Designing a minibinder against a PadR family protein

The target is a PadR transcription regulator N-terminal domain-containing protein from the Terrabacteria group: MFHRPFFQFERHARFFEKGDLKYVILNLLKDKPSHGYEIIREMEDTFHGFYTPSAGSVYPTLQMLEDMGYVRSSERDGKKVYTITEEGTRFLKEQQDVIDRIYEHMKGWGPPHHEEFLATIRELRNLGRLIGRRARDLGPEKWSGIREIISRAMTDIENVLGK

The starting binder has 69 residues: SPDAEADRAWDIVFSHFVANLLLLMYRDKGMPDATLTITLKRDGDREYVEATLKSGEDEFVIARFNLND

Computed backbone of the complex, before any changes:
Amino acid sequence: MFHRPFFQFERHARFFEKGDLKYVILNLLKDKPSHGYEIIREMEDTFHGFYTPSAGSVYPTLQMLEDMGYVRSSERDGKKVYTITEEGTRFLKEQQDVIDRIYEHMKGWGPPHHEEFLATIRELRNLGRLIGRRARDLGPEKWSGIREIISRAMTDIENVLGK
Amino acid sequence: SPDAEADRAWDIVFSHFVANLLLLMYRDKGMPDATLTITLKRDGDREYVEATLKSGEDEFVIARFNLND
């Protein structure tokens, strides 16, 4: 059972430069063999849904990596399992600076600390709901109290952000 | 209910705020000419605000905001 959150990002597969996808896929395979669908899911999780490649880009990239000798595939129960090879591991190690730059670039897309951003946005929505439900019934004294609370919060937030 | 109607109205306004924050982030991170379209949609009983970003020839949905949730 699941529910839809108030807010969710939609994926967009075009945020990778040509050739970047192979480094990300290979990096995901460094620790364990995976099916293609598991690679797609891991990318979704890593980038919080901001950037998710399609099956139409992932599987041809896996084939290219296999043709280059960096990945091998085997079948288990009718499904392909992809495993990094020794040459793939060596390539990954030699290209660590490239991989680091790709991951820093992809982390720069969308808000930093995705979970904390969503939580903050949720609290702001809830604050507006709280006030909005009662707004027409509030008198000047309660409005003044709410305003004072918000003013203090703004001061504290300014301190967190730096002047 | 009156609360549900107030919540929905606020959620619509708030979704526009969030969508514009996202636009600023996309512009800062490599799409300086990006523009935003915000559309209220209904799919059966489900109602949502959809934010679509356009930059050059690229056009894609960046966020959906579920109403009544």

The binder's first helix runs from a positively charged patch on the target (Arg125, Arg129, Arg133), across a hydrophobic stretch (Phe117, Ile121, Leu124), to the target loop holding Trp109 and Pro111. Its third strand lies near target Phe15. All structures and outcomes here are computed, not measured in an assay.

1. The first variant is D7S/M25P/I62A. Binder Asp7 forms salt bridges with target Arg129 and Arg133, Met25 rests against target Pro111 and Phe117, and Ile62 has no consistent contact. The variant is predicted to engage the target far less strongly than its parent sequence, the starting design. No reliable pose emerges; lost charge pairing and a proline in the helix are both plausible causes.

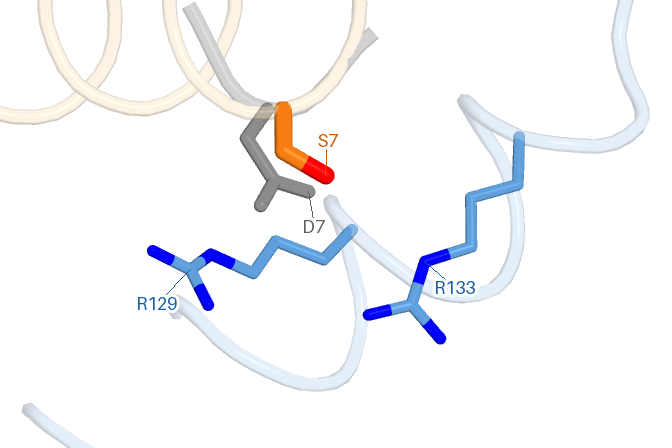
D7S beside target Arg129 and Arg133, with the old side chain gray, the new one orange and target residues blue. In every panel, a dashed line is a polar contact in that particular model; only those that persist from model to model count as bonds in the text.

2. D7L/L22F/F65E replaces the same aspartate, along with binder Leu22, which grazes target Phe117, and Phe65, which has no regular partner. If you make these substitutions, predicted binding goes down sharply. The binder cannot be placed with confidence. Both variants so far remove Asp7, though neither isolates its role.

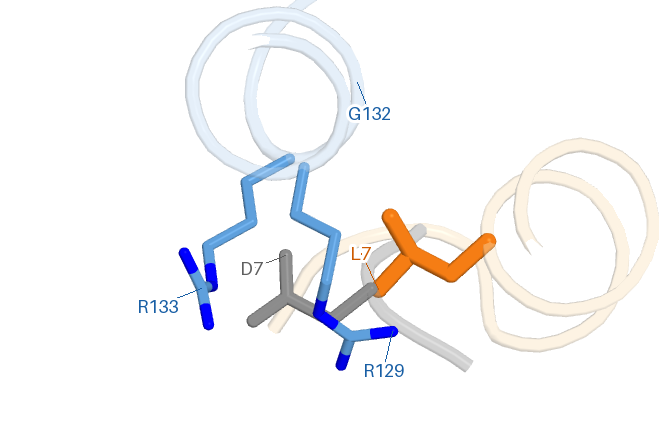
D7L with target Arg129, Gly132 and Arg133.

3. R64D reverses the charge of a third-strand residue with no lasting target contact. Here's what it does: it lowers predicted affinity. Asp64 finds no partner either, the binder shifts, and its Phe60 leaves target Phe15. The effect may be indirect, perhaps electrostatic.

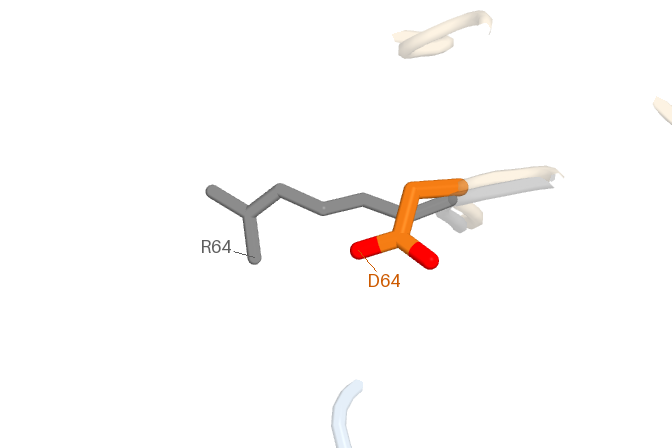
R64D, with the old binder overlaid on the new pose.

4. M31L changes a binder loop residue lying against target Phe15 and Trp109. The variant is modelled to engage the target about as strongly as the parent sequence, which is kept. In a shifted pose, leucine only brushes those residues, suggesting that close packing here is dispensable.

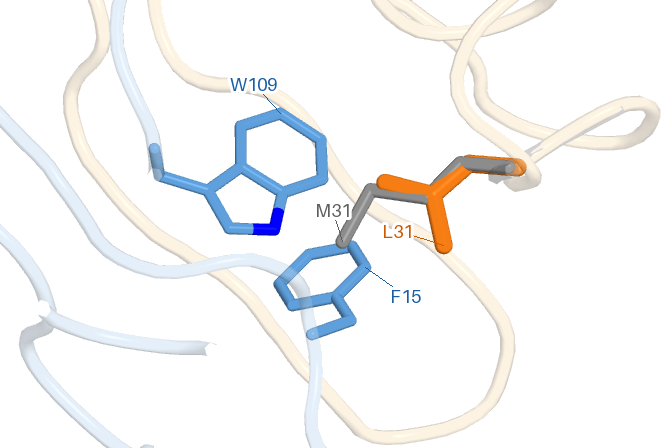
M31L with target Phe15 and Trp109.

5. L22M/I62V/R64L alters three binder positions whose only contact is Leu22's light touch on target Phe117. With these substitutions, predicted binding goes down. Yet Met22 now meets target Phe7, Phe9 and Pro111, while Val62 and Leu64 form backbone hydrogen bonds with target Glu10 and Gln8, respectively. These added contacts do not explain the decline.

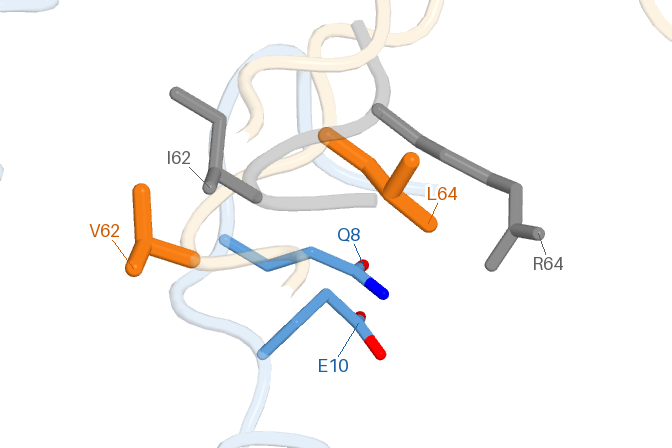
R64L and I62V with target Gln8 and Glu10.

6. F60P replaces the third-strand ring that leans on target Phe15. It greatly lowers predicted affinity, leaving no dependable pose. Besides removing the aromatic ring, proline lacks a backbone NH and may distort the strand.

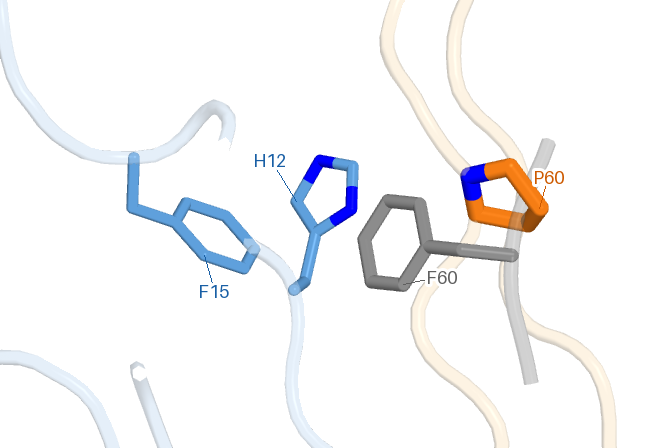
F60P overlaid on the earlier pose, with target His12 and Phe15.

7. E59P changes the neighboring binder residue, a glutamate with no consistent target contact. The variant is predicted to engage the target more strongly, and becomes the parent sequence. Pro59 only skims target Arg14, so the gain may come from a stiffer backbone or the removed charge. In this design, binder Phe60 sits against target Tyr51.

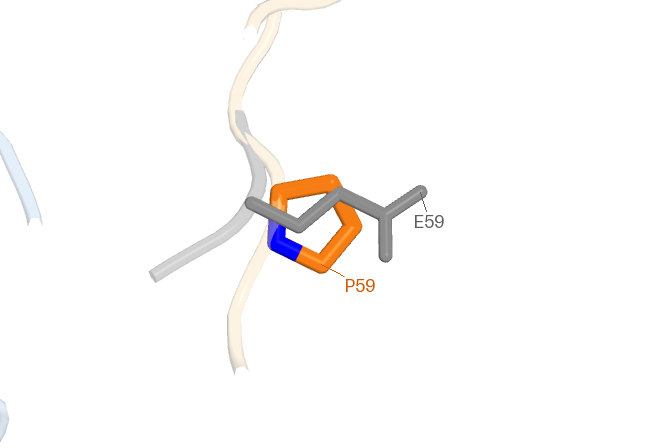
E59P, with the old binder overlaid on the new pose.

8. Next is D11N/F17I/Y26M. Binder Asp11 pairs with target Arg125 and Arg129, Phe17 grazes target Leu124, and Tyr26 touches target Trp109 while hydrogen bonding to the backbone of target Phe50. If you make all three substitutions, predicted binding drops steeply. No convincing pose remains, possibly because a charge and a hydrogen bond disappear together.

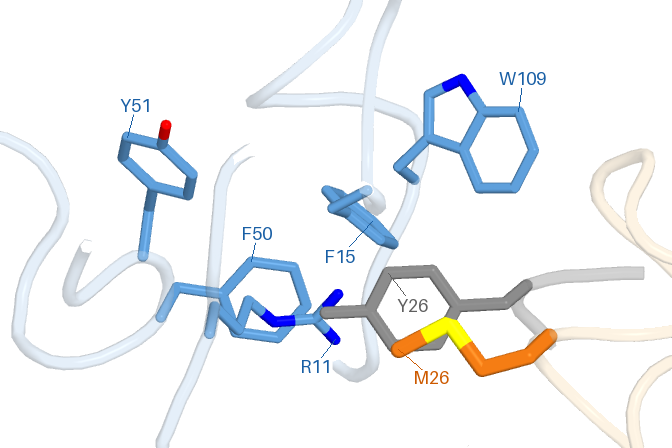
Y26M with target Phe15, Phe50, Tyr51 and Trp109.

9. D11A alone removes the carboxylate bridging target Arg125 and Arg129. Here's what that does: it sharply lowers predicted affinity. The binder's placement becomes uncertain, suggesting that this negative charge anchors the helix to the arginine patch.

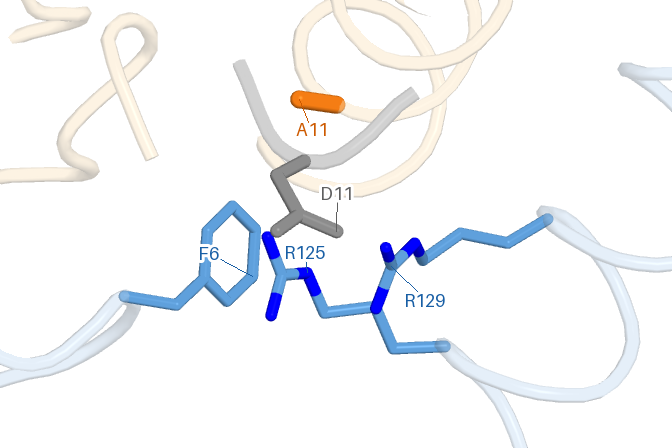
D11A with target Phe6, Arg125 and Arg129.

10. P32I/F60M/I62Y replaces binder Pro32, which has no regular partner, Phe60, which rests on target Tyr51, and Ile62, which brushes target Gly49 and Phe50. The variant is expected to engage the target far less strongly than the parent sequence. Met60 merely grazes target Arg14 and Phe15, and Tyr62 target Phe9. Lost strand packing may contribute, as may a looser loop.

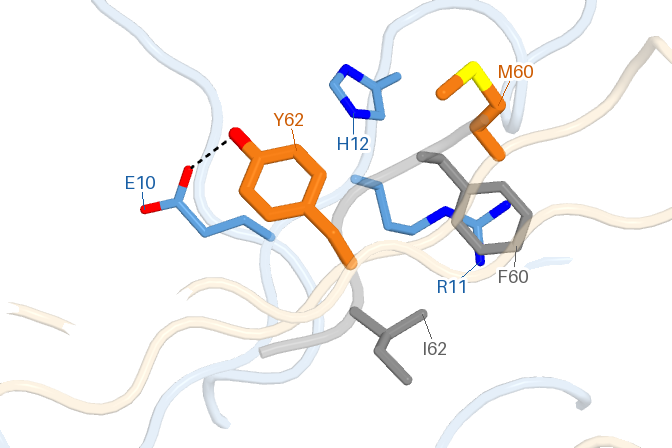
F60M and I62Y with target Glu10, Arg11 and His12.

11. In F14Y/K29E/D58Q, the outgoing binder Phe14 nestles among target Ile121, Leu124 and Arg125, Lys29 hydrogen bonds to the backbone of target Gly108, and Asp58 skims target Arg14. If you make these substitutions, computed binding goes far down. With no trustworthy pose, the loss cannot be traced to any one of them.

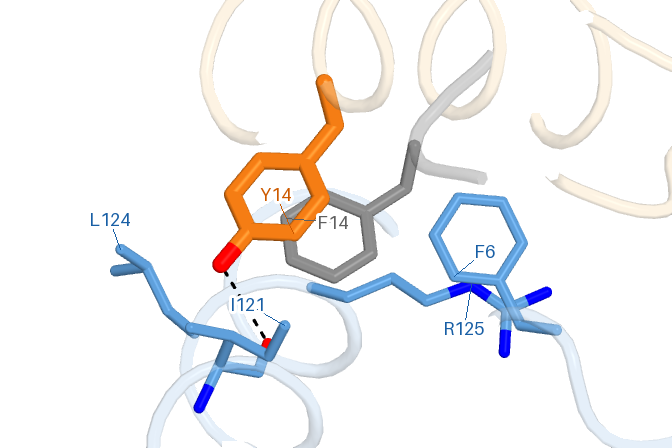
F14Y with target Phe6, Ile121, Leu124 and Arg125.

12. Y26F/E57D/P59N changes binder Tyr26, which bonds to target Phe50, Glu57, which has no lasting contact, and Pro59, near target Arg14. Together they lower predicted affinity. The pose shifts, and Phe26 lies against target Phe50 and Trp109 without the hydrogen bond. Losing either the hydroxyl or the proline could be responsible.

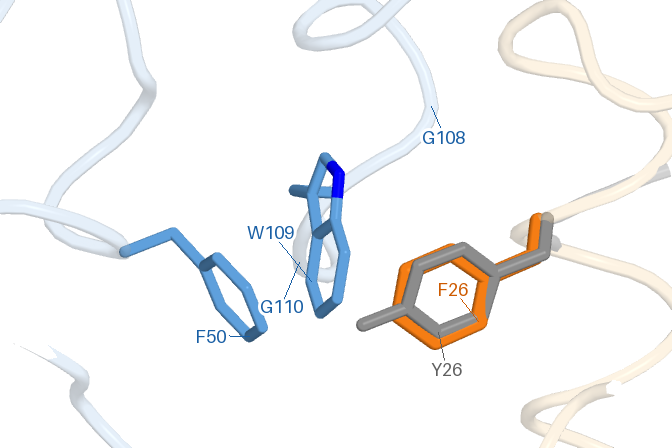
Y26F with target Phe50, Gly108, Trp109 and Gly110.

13. I62T puts a small polar side chain where isoleucine brushes target Gly49 and Phe50. The variant is predicted to engage the target less strongly than the parent sequence. Thr62 hydrogen bonds with target Glu10 and His12, and its neighbors gain contacts along that segment, but binder Met25 leaves target Phe117. The strand's new partners may draw the binder into a poorer pose.

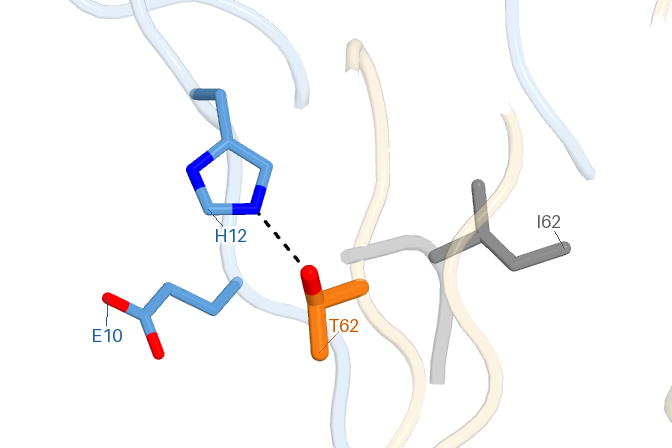
I62T with target Glu10 and His12.

14. F14Y now comes alone, adding a hydroxyl to the ring among target Ile121, Leu124 and Arg125. If you make it, predicted binding goes down, though less than in variant 11. In a shifted pose, Tyr14 keeps those neighbors, reaches target Phe6 and hydrogen bonds to the backbone of target Ile121. Burying a polar group may cost more than that bond repays.

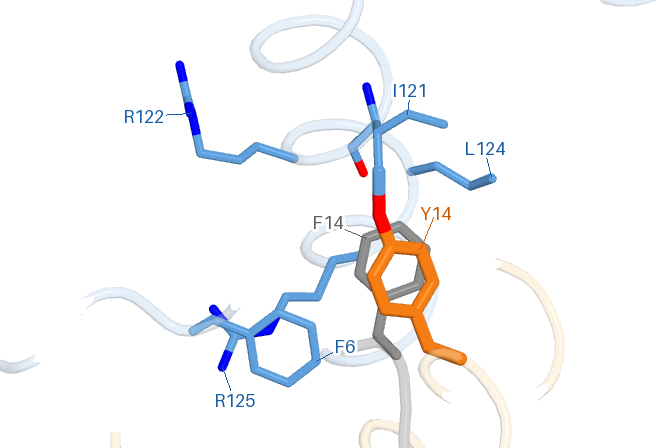
F14Y with target Phe6, Ile121, Arg122, Leu124 and Arg125.

15. M31Y/S55L/F60T replaces binder Met31, against target Phe15 and Trp109, Ser55, without a regular partner, and Phe60, against target Tyr51. The combination leaves predicted affinity about unchanged, and is not carried forward. Tyr31 and Thr60 make only glancing contacts, but the binder moves so that its Lys29 meets target Gly110 and Pro112, and its Arg46 meets target Arg4. These gains may offset the lost packing.

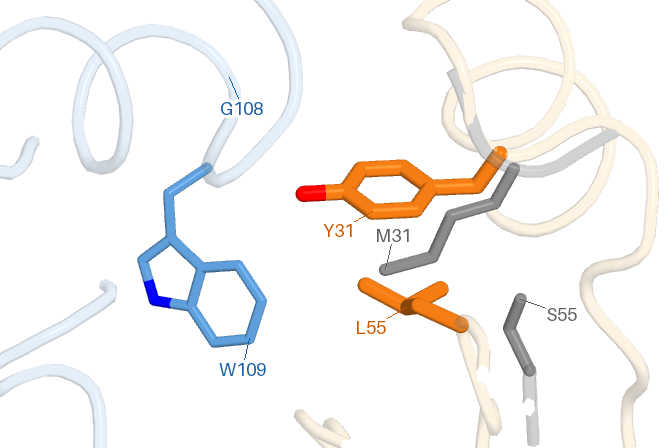
M31Y and S55L with target Gly108 and Trp109.

16. D11V/F14K/V18L changes binder Asp11, paired with the target's arginines, and Phe14 and Val18, which both press on target Ile121. The variant is modelled to engage the target far less strongly than the parent sequence, with no reliable pose. Losing Asp11 may be enough, and lysine probably suits neither the hydrophobic patch nor the nearby positive charges.

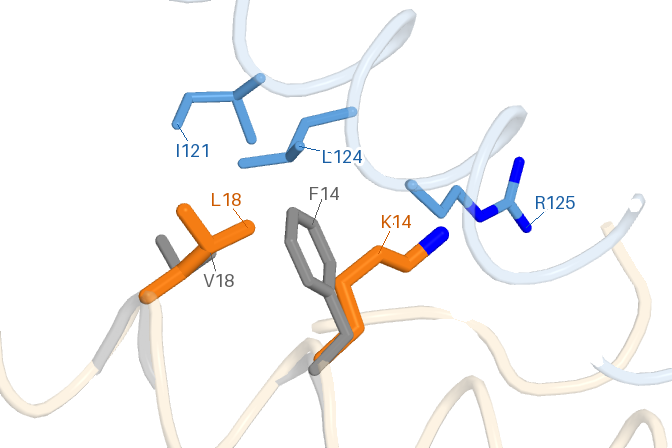
F14K and V18L overlaid on the earlier pose, with target Ile121, Leu124 and Arg125.

17. Y26I replaces the tyrosine linking target Phe50 and Trp109. If you make this substitution, predicted binding falls steeply. Ile26 scarcely reaches target Gly108 and Trp109, and the hydrogen bond is gone. A short, branched side chain apparently cannot span the two target loops.

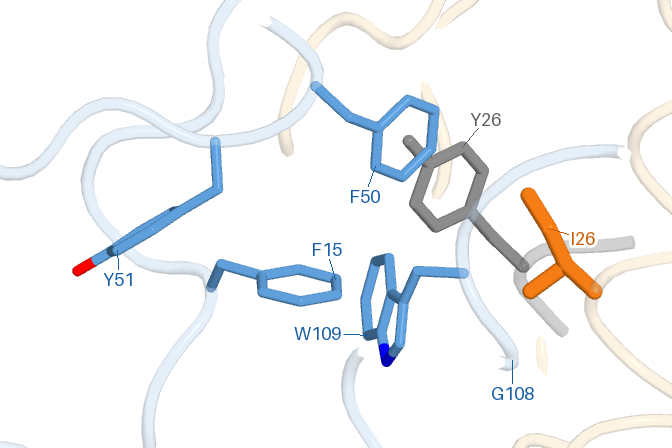
Y26I with target Phe50, Tyr51, Gly108 and Trp109.

18. L24P/E57A/V61M changes binder Leu24 and Glu57, neither in consistent contact, and Val61, whose backbone hydrogen bonds to that of target Thr52. Here's what it does: it raises predicted affinity, giving a new parent sequence. Met61 keeps the bond and adds packing against Thr52, while Ala57 grazes target Lys18. As the pose shifts, binder Leu22 gains target Pro111 and Tyr26 gains target Gly110, while Asp11 loses target Arg125 and Met25 loses target Phe117. Methionine's reach or a proline-induced bend could help, but no substitution is tested alone.

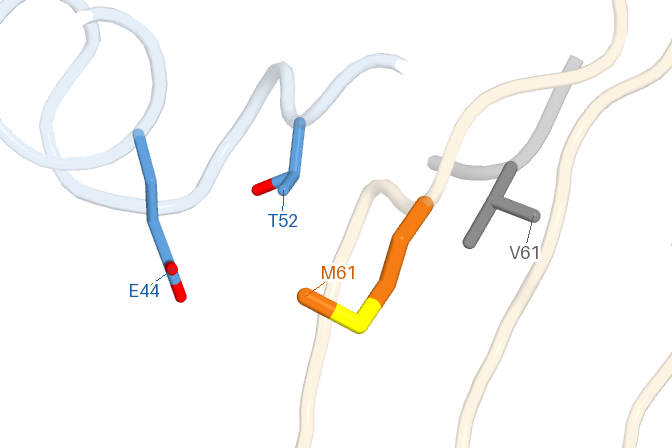
V61M with target Glu44 and Thr52.

The best design carries L24P/E57A/E59P/V61M, has a confidently modelled interface and is predicted to bind far better than the start: SPDAEADRAWDIVFSHFVANLLLPMYRDKGMPDATLTITLKRDGDREYVEATLKSGADPFMIARFNLND

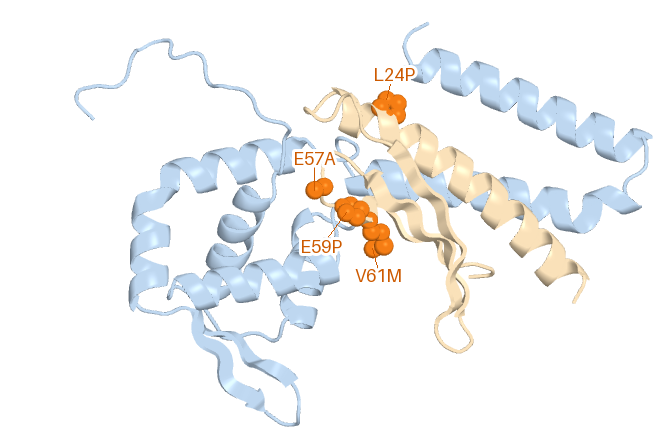
The final complex, with the target pale blue, the binder pale orange and substituted side chains as orange spheres.

The predictions favor a helix that matches each patch it crosses. At the charged end, they favor an acidic residue at binder position 11, facing target Arg129, and probably at 7, with Trp10 lying alongside. In the middle, position 14 does better as phenylalanine than tyrosine, while the binder's nonpolar Val18, Leu21, Leu22 and Met25 cover target Ile121, Phe117 and Pro111. At position 26 they favor tyrosine, which offers a ring to target Trp109 and a hydrogen bond to the backbone of target Phe50.

On the binder's third strand, the favored arrangement has proline at 59, Phe60 against target Tyr51 and Trp109, Met61 along target Thr52, isoleucine at 62, and Arg64 paired with target Glu44. Binder position 31 appears more forgiving. The predictions argue against removing the charge at 11, polar groups at 14, non-aromatic residues at 26, proline at 60 and aspartate at 64. Extra contacts alone are a poor guide: both variants that pair the strand's backbone with the target segment around Glu10 are predicted to bind less well.